# Side-chain substitutions at the interface of a nanobody and a DUF3303 protein

The surface covered by the nanobody spanned helices, strands and an adjoining loop of its target, a DUF3303 domain-containing protein from Candidatus Lokiarchaeota. It combined aromatic and aliphatic side chains with several basic ones. All structures and changes in binding were computed, and none was verified by experiment.

Target sequence: MVKIMMVAKFPPHKLNELIKNYMSTDKPAYPDFLKKVEHWAAQVIDDKHKTYAVYECPDDKVLESMAALSKRFIYYASVEGYTFKMELLTEADAAIKYMLEK

Starting nanobody: QVQLQESGGGLVQAGGSLRLSCAASGRISSNGTSGWFRQAPGKEREFVAAVFYAFGATYNADSVKGRFTISRDNAKNTVSLQMNSLKPEDTAVYYCAAASHPPDSPNEFDYWGQGTQVTVSS

Modelled complex:
């Protein structure tokens, strides 16, 4: 399983417009193998609201999952001032192990 | 686990008001969300209103904007829906729902009540 983090920022006064997009039936659907496993909000950080969401997908579905996430978050980016980034995550134990190998 | 119990449904004449309540057993995360959905006969369940705890914000669907108000009582662990200027089109079973994070889809609400009937007569 691969984890993908989506980090988004948006102006506080655009919150209701973003929530409307969240509840919309028009937004791009996720494939069944892509699951959101974490979602956190931080209020008014650096003049913006910020969200963190972590998704999980099978190893052989990473490219399709990244495409689906990009499509969905571009839909959210129709809200003026909304920005996002996508990060592939490596488990810390696995990353540390590789760094310590000769 | 969270269990949700709705109350306050019933029969009301058009133009009237009702207040729905939802009591939660167990704790919903401070990052969570509470909301109301409704389902009219022969129609799909639709989103009505939500309160997002982390943002301290409420949101109403366009169909009820200006008529319905969602509110949360943190001390009593309850969420209410004040419904004013009721129309026959508001006739539905109303469901309380909750999520342990901010949902970015109606499908992300994890806990559901059994529903309470609201009937608006002309």
């Amino acid at each position: 399983m691969v984890k993908i983090m989506m980090v988004a920022k948006f102006p506080p006064h655009k919150l209701n417009e973003l929530i409307k997009n969240y509840m919309s039936t028009d937004k791009p659907a996720y494939p069944d193998f892509l699951k959101k496993v974490e979602h956190w909000a931080a209020q008014v950080i650096d003049d913006k609201h910020k969200t963190y969401a972590v998704y999980e997908c099978p190893d052989d579905k990473v490219l399709e999952s990244m495409a689906a996430l990009s499509k969905r978050f571009i839909y959210y980016a129709s809200v003026e001032g909304y920005t996002f980034k996508m990060e592939l995550l490596t488990e810390a134990d696995a990353a540390i192990k590789y760094m310590l190998e000769k | 686990q969270v269990q949700l119990q709705e109350s306050g449904g019933g029969l009301v004449q058009a133009g009237g008001s009702l207040r729905l309540s939802c009591a939660a057993s167990g704790r919903i995360s401070s990052n969570g969300t509470s909301g109301w959905f409704r389902q009219a006969p022969g129609k799909e369940r639709e989103f009505v209103a939500a309160v997002f705890y982390a943002f301290g914000a409420t949101y109403n669907a366009d169909s009820v904007k200006g008529r319905f108000t969602i509110s949360r009582d943190n001390a009593k662990n309850t969420v209410s829906l004040q419904m004013n200027s009721l129309k026959p089109e508001d006739t539905a079973v109303y469901y309380c729902a909750a999520a342990s994070h901010p949902p970015d889809s109606p499908n992300e609400f994890d806990y559901w009540g059994q529903g309470t009937q609201v009937t608006v007569s002309s």

Residues are numbered sequentially along each chain, without an antibody numbering scheme. Every step altered the binder and was compared with the current lead, the best design up to that point.

## P102I/S105D

In the binder's CDR3, Pro102 packed on target His39 and hydrogen-bonded to it through the backbone, while Ser105 only grazed the target. In silico, the variant's affinity improved over the starting design, and it became the lead. Ile102 extended the packing to target Trp40 and Ala41 and added a backbone hydrogen bond to Lys36, while Asp105 formed a salt bridge with target Lys27. Either added burial or charge pairing could have been responsible.

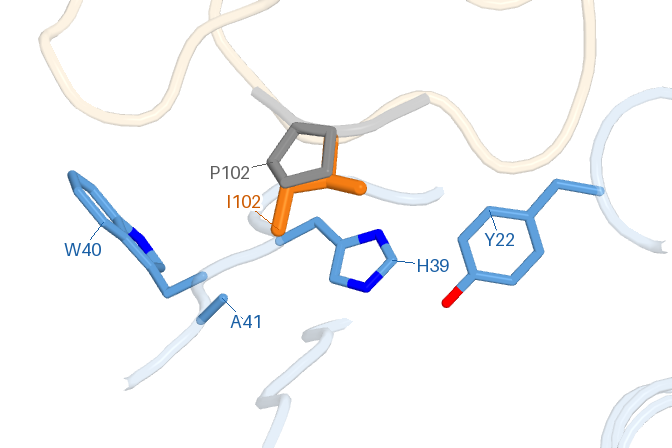
P102I beside target Tyr22, His39, Trp40 and Ala41, with the old side chain gray, the new one orange and target residues blue. Each close-up shows one of several predicted models, with close polar atoms joined by dashes; a bond that most other predictions lack is treated as absent in the text.

## Y59H/I102A

Tyr59 in CDR2 rested on target Asn16, Ile19 and Lys20, and Ile102 on His39, Trp40 and Ala41. The variant was predicted to perform far worse than the current lead. No reliable pose emerged, so a loss of hydrophobic surface at these positions was only a possible explanation.

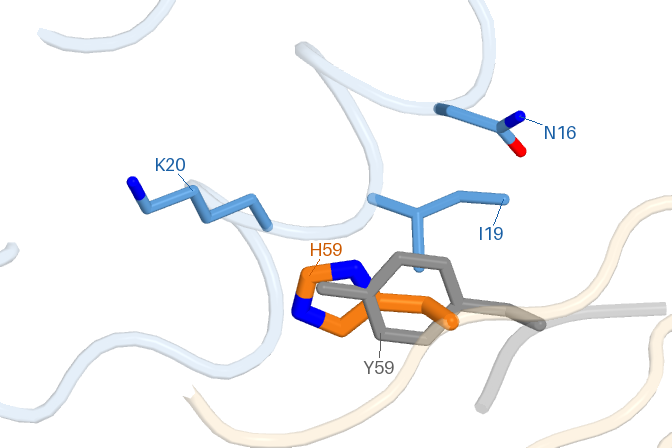
Y59H with target Asn16, Ile19 and Lys20.

## E108R

Glu108 in CDR3 formed a salt bridge with target Lys36. Of the lead and E108R, the lead was the better predicted binder. Arg108 merely brushed target Tyr30, and reversing the charge had probably turned attraction to the lysine into repulsion.

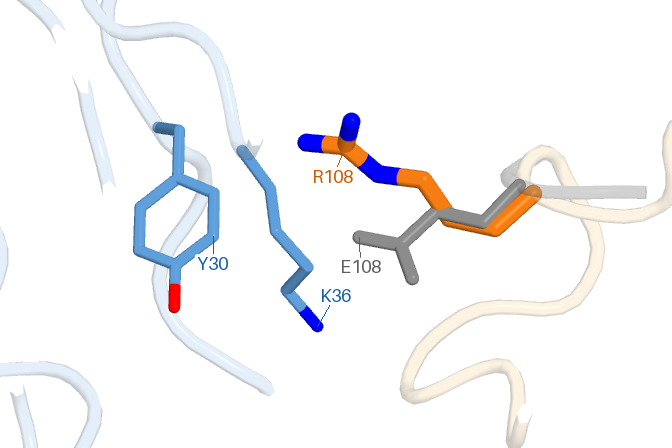
E108R with target Tyr30 and Lys36.

## F55A/Y59P

Phe55 in CDR2 lay against target Phe10, Leu15, Ala41, His49 and Thr51, and Tyr59 against Asn16, Ile19 and Lys20. The substitutions made the modelled binder less adherent. Ala55 scarcely reached Leu15, and Pro59 lost Lys20. Vacating the hydrophobic site was a likely cost, although proline may also have strained the backbone.

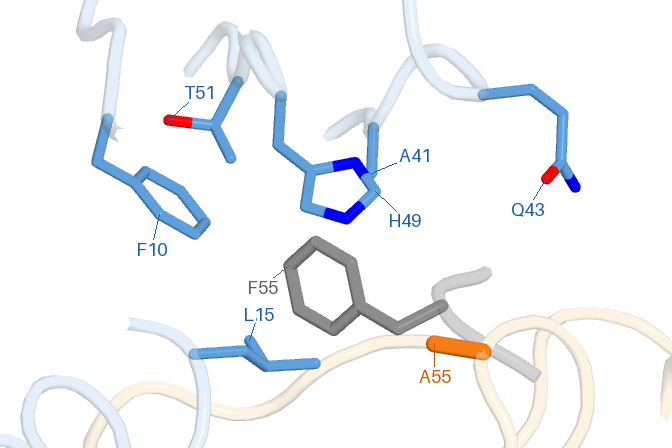
F55A with target Phe10, Leu15, Ala41, His49 and Thr51.

## P103V

Pro103 in CDR3 made only glancing contact with target Tyr22, Met23 and Lys36. P103V was predicted to enhance affinity and was carried forward. Val103 also touched little, so its own contacts did not explain the gain. Binder Phe52 and Tyr59 now packed on target Met23, while binder Asp62 lost its salt bridge to Lys20, suggesting that the nanobody had settled differently.

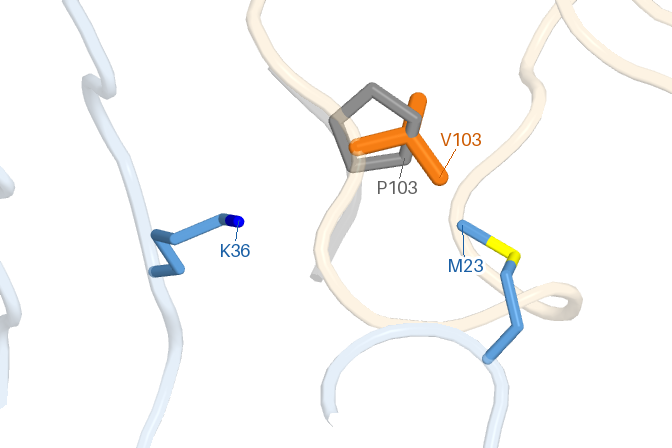
P103V with target Met23 and Lys36.

## N31L/P106W

Asn31 in CDR1 packed on target Trp40 and hydrogen-bonded to the backbone of Ala41, while Pro106 in CDR3 packed on Met23. Computed affinity declined relative to the lead. Both replacements kept the packing, but leucine could not supply the hydrogen bond. That loss or the bulk of tryptophan may have been the cause.

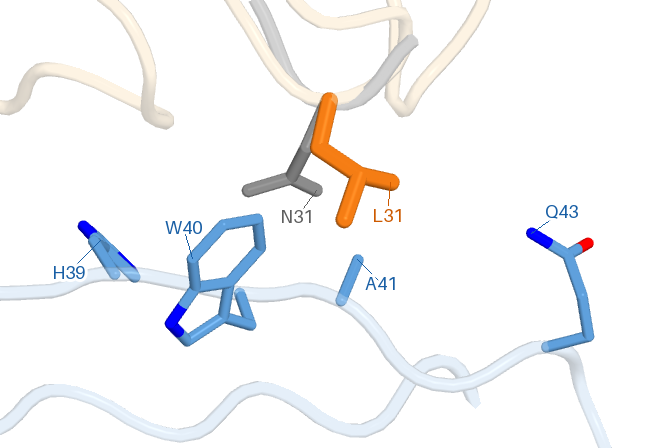
N31L with target His39, Trp40, Ala41 and Gln43.

## I102V/P106G

Ile102 engaged target Lys36 and the strand from His39 to Ala41, and Pro106 covered Met23. The variant performed worse than the lead in the prediction. Val102 kept the strand packing but lost the bond to Lys36, and both Gly106 and binder Tyr59 stopped packing on Met23. Poorer burial of the methionine and a looser loop were plausible causes.

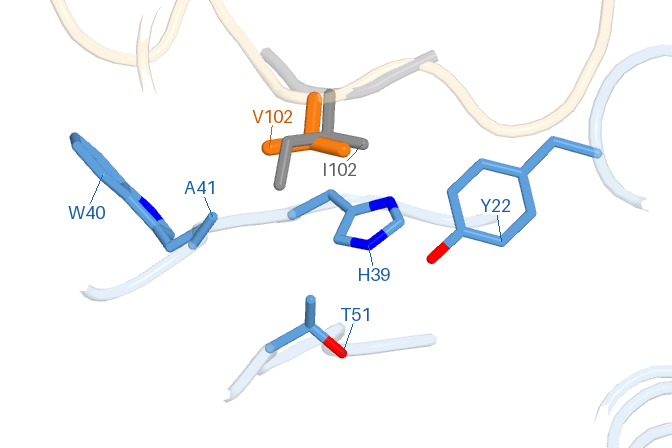
I102V with target Tyr22, His39, Trp40 and Ala41.

## I102S/D105Y

Ile102 packed along the same target strand, and Asp105 paired with target Lys27. Of the two designs, the lead was expected to bind far better. The variant could not be placed with confidence; it had given up both a hydrophobic side chain and a charge, and either might have mattered.

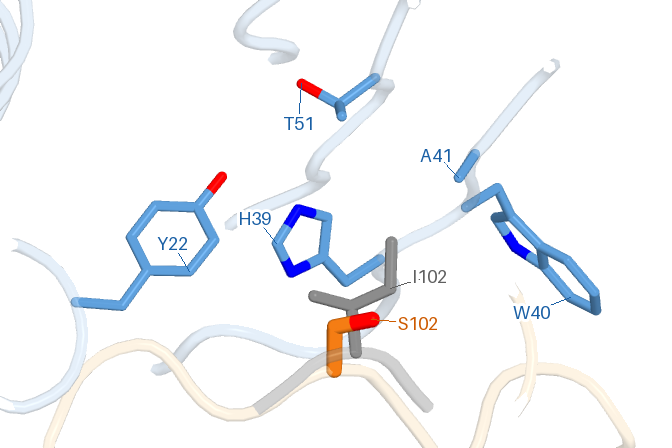
I102S with target Tyr22, His39, Trp40 and Ala41.

## P106F

Pro106 packed on target Met23. P106F made the binder adhere more strongly in the model and entered the lead. Phe106 kept that contact, and a phenyl ring probably suited the polarizable methionine. Nearby, binder Ile102 reached target Tyr22, Asp104 gained a backbone hydrogen bond to Lys27, and Asp105 bridged to Arg72. That bridge had also appeared in the weaker N31L/P106W and I102V/P106G variants, so it did not guarantee a gain.

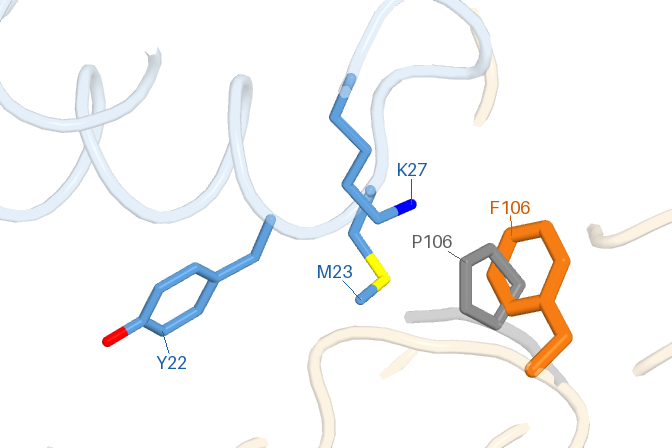
P106F with target Tyr22, Met23 and Lys27.

## F52I/V103S

Phe52 in CDR2 packed on target Ile19 and Met23, whereas Val103 hardly met the target. The pair was predicted to reduce affinity sharply. Without a dependable pose, loss of the aromatic ring could not be separated from an effect on CDR3.

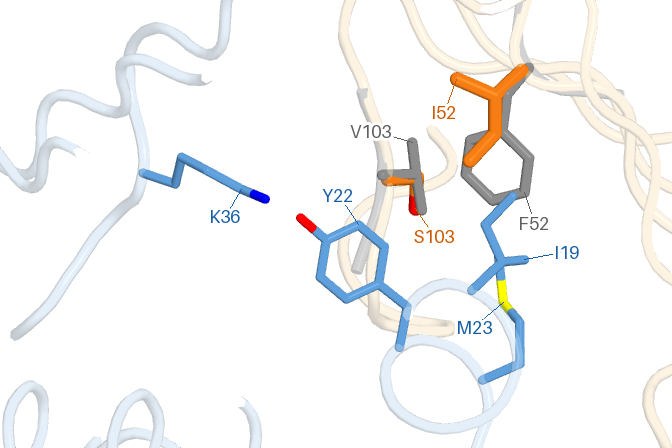
F52I/V103S with target Ile19, Tyr22, Met23 and Lys36.

## F52L

Phe52, spanning target Ile19 and Met23, was next replaced alone. In silico, affinity fell far below that of the lead. Leu52 retained Ile19 but not Met23, which suggested that this helical face needed a broad ring and not merely a hydrophobic group.

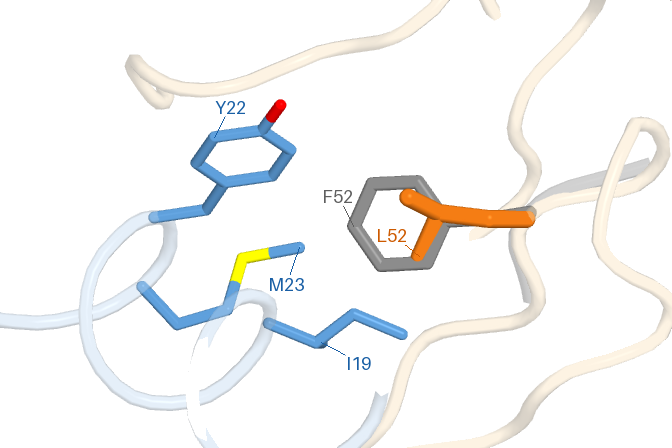
F52L with target Ile19, Tyr22 and Met23.

## A54S/Y59M

Ala54 in CDR2 skimmed target Ala41, and Tyr59 covered Ile19, Lys20 and Met23. The variant's predicted performance was worse than the lead's. Ser54 and Met59 kept the same partners, so the contacts offered no clear explanation.

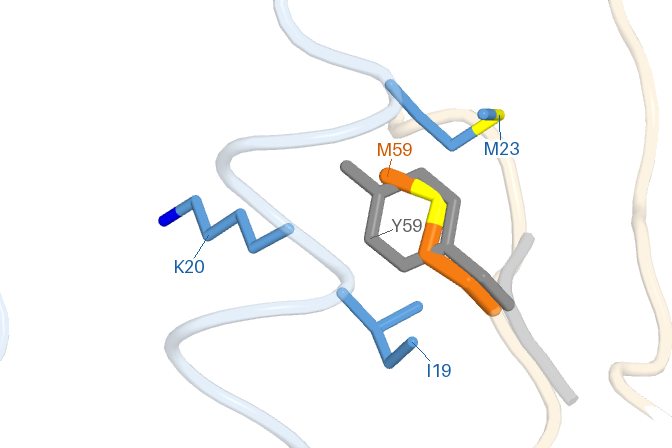
Y59M with target Ile19, Lys20 and Met23.

## D105N/E108Y

Asp105 formed salt bridges with target Lys27 and Arg72, and Glu108 with Lys36. The lead was by far the better binder in the computation. No credible pose was obtained, but neutralizing both acids presumably weakened attraction to this basic patch.

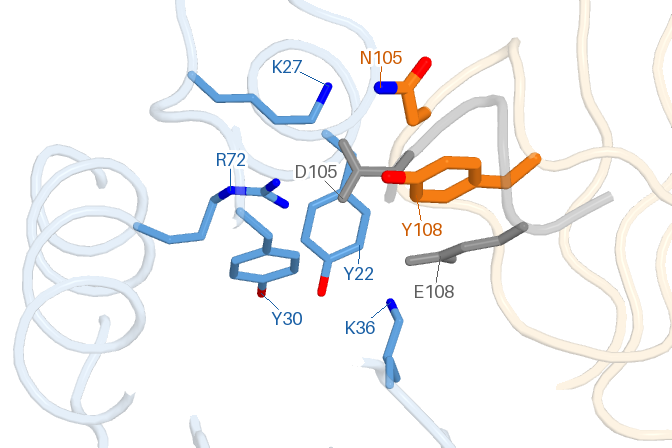
D105N/E108Y with target Lys27, Lys36 and Arg72.

## Y59L/D104A

Tyr59 covered target Ile19, Lys20 and Met23. Asp104 in CDR3 packed on target Tyr22 and Tyr76, bridged to Lys36 and Arg72, and hydrogen-bonded to Tyr76 and Lys27. The substitutions left the binder much less adherent in the model. Leu59 kept its partners, whereas Ala104 retained only Tyr22, making the lost polar network the likelier cause.

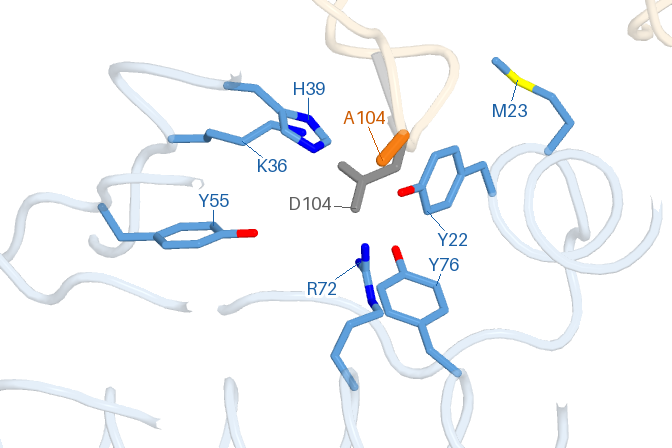
D104A with target Tyr22, Lys36, Arg72 and Tyr76.

## V103P/D105S

Val103 lay at the margin of the interface, and Asp105 paired with target Lys27 and Arg72. Restoring both starting residues was predicted to reduce affinity greatly. Ser105 formed no salt bridges, and with Pro103 back, binder Phe52 and Tyr59 lost target Met23. Both reversions probably contributed.

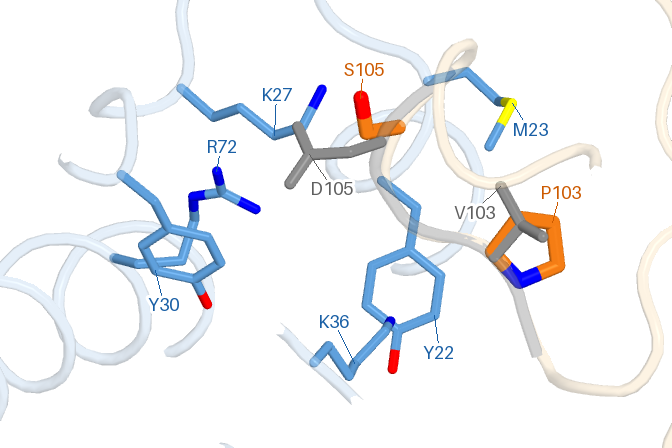
V103P/D105S with target Tyr22, Met23, Lys27 and Arg72.

## F55Y/E108Y

Phe55 contacted target Phe10, Leu15, Ala41 and Thr51, and Glu108 paired with Lys36. Computed affinity dropped steeply relative to the lead. The pose was too uncertain to interpret, although the earlier E108R result made loss of the acid a reasonable suspect.

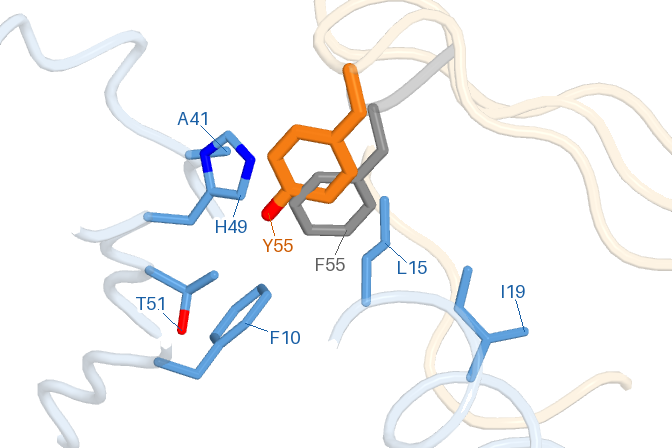
F55Y with target Phe10, Leu15, Ala41 and Thr51.

## F55W/D110T

Phe55 occupied the same hydrophobic site, while Asp110 in CDR3 had no persistent target contact. The variant was predicted to outperform the lead and replaced it. Trp55 gave up target Phe10 but kept Leu15, Ala41 and Thr51 and reached Ile19 and Tyr22. The larger ring was the likelier source of the gain, although an indirect effect of Thr110, which also made no lasting contact, was not excluded.

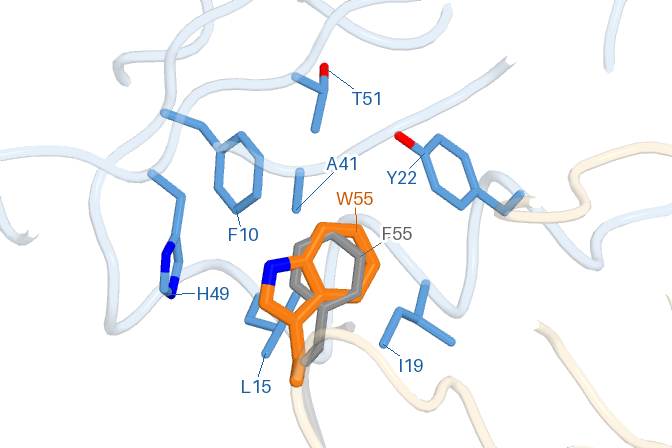
F55W with target Phe10, Leu15, Ile19, Tyr22, Ala41 and Thr51.

## F52Y

Phe52 packed on target Ile19 and Met23. Neither the lead nor F52Y was clearly the better predicted binder, and the lead was retained. Tyr52 kept both contacts and added target Tyr22, consistent with the ring mattering and the hydroxyl being tolerated.

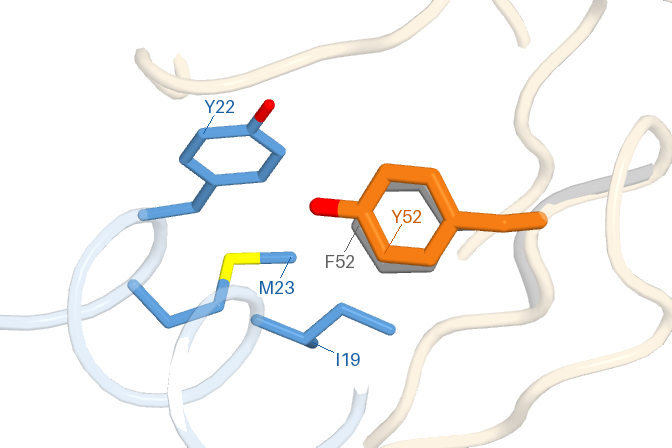
F52Y with target Ile19, Tyr22 and Met23.

## D104M

Asp104 held its polar network with target Lys27, Lys36, Arg72 and Tyr76. D104M made the modelled binder far less adherent. Met104 packed on target Tyr22, His39, Phe73 and Tyr76 but formed no salt bridges or hydrogen bonds. Added hydrophobic contact apparently could not replace the carboxylate.

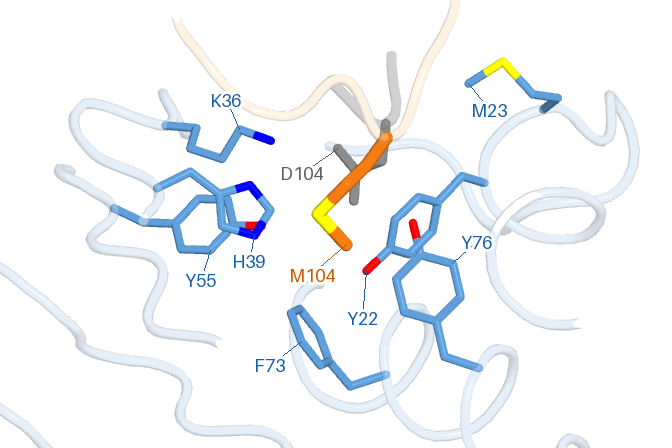
D104M with target Tyr22, Lys36, His39, Phe73 and Tyr76.

## The resulting design and the preferences of the target

The best design carried F55W/P102I/P103V/S105D/P106F/D110T. It was predicted to bind far better than the starting nanobody, with a confidently modelled interface.

Final nanobody: QVQLQESGGGLVQAGGSLRLSCAASGRISSNGTSGWFRQAPGKEREFVAAVFYAWGATYNADSVKGRFTISRDNAKNTVSLQMNSLKPEDTAVYYCAAASHIVDDFNEFTYWGQGTQVTVSS

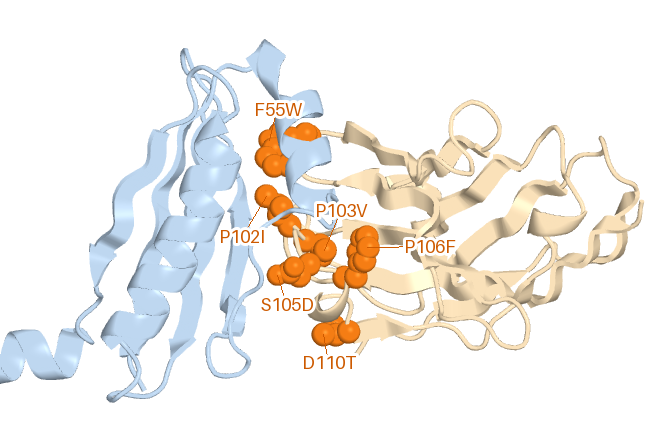
The final complex, with the target pale blue, the binder pale orange and side chains differing from the start as orange spheres.

The predictions favored aromatic coverage of the target's helical face from Leu15 to Met23: Phe or Tyr at binder position 52, Trp at 55, Tyr at 59 and Phe at 106. Along the target strand from His39 to Ala41, they favored Ile at 102 and retention of the hydrogen-bonding Asn31, although neither position was varied alone. Val was preferred to Pro at 103, probably for an indirect reason.

The basic patch of target Lys27, Lys36 and Arg72 was best matched by binder Asp104, Asp105 and Glu108. The clearest substitutions to avoid, each tested alone, were an aliphatic leucine at 52, a hydrophobic methionine at 104 and a positive charge at 108. Combinations that shrank residues 55 or 102, or neutralized 105, were also disfavored.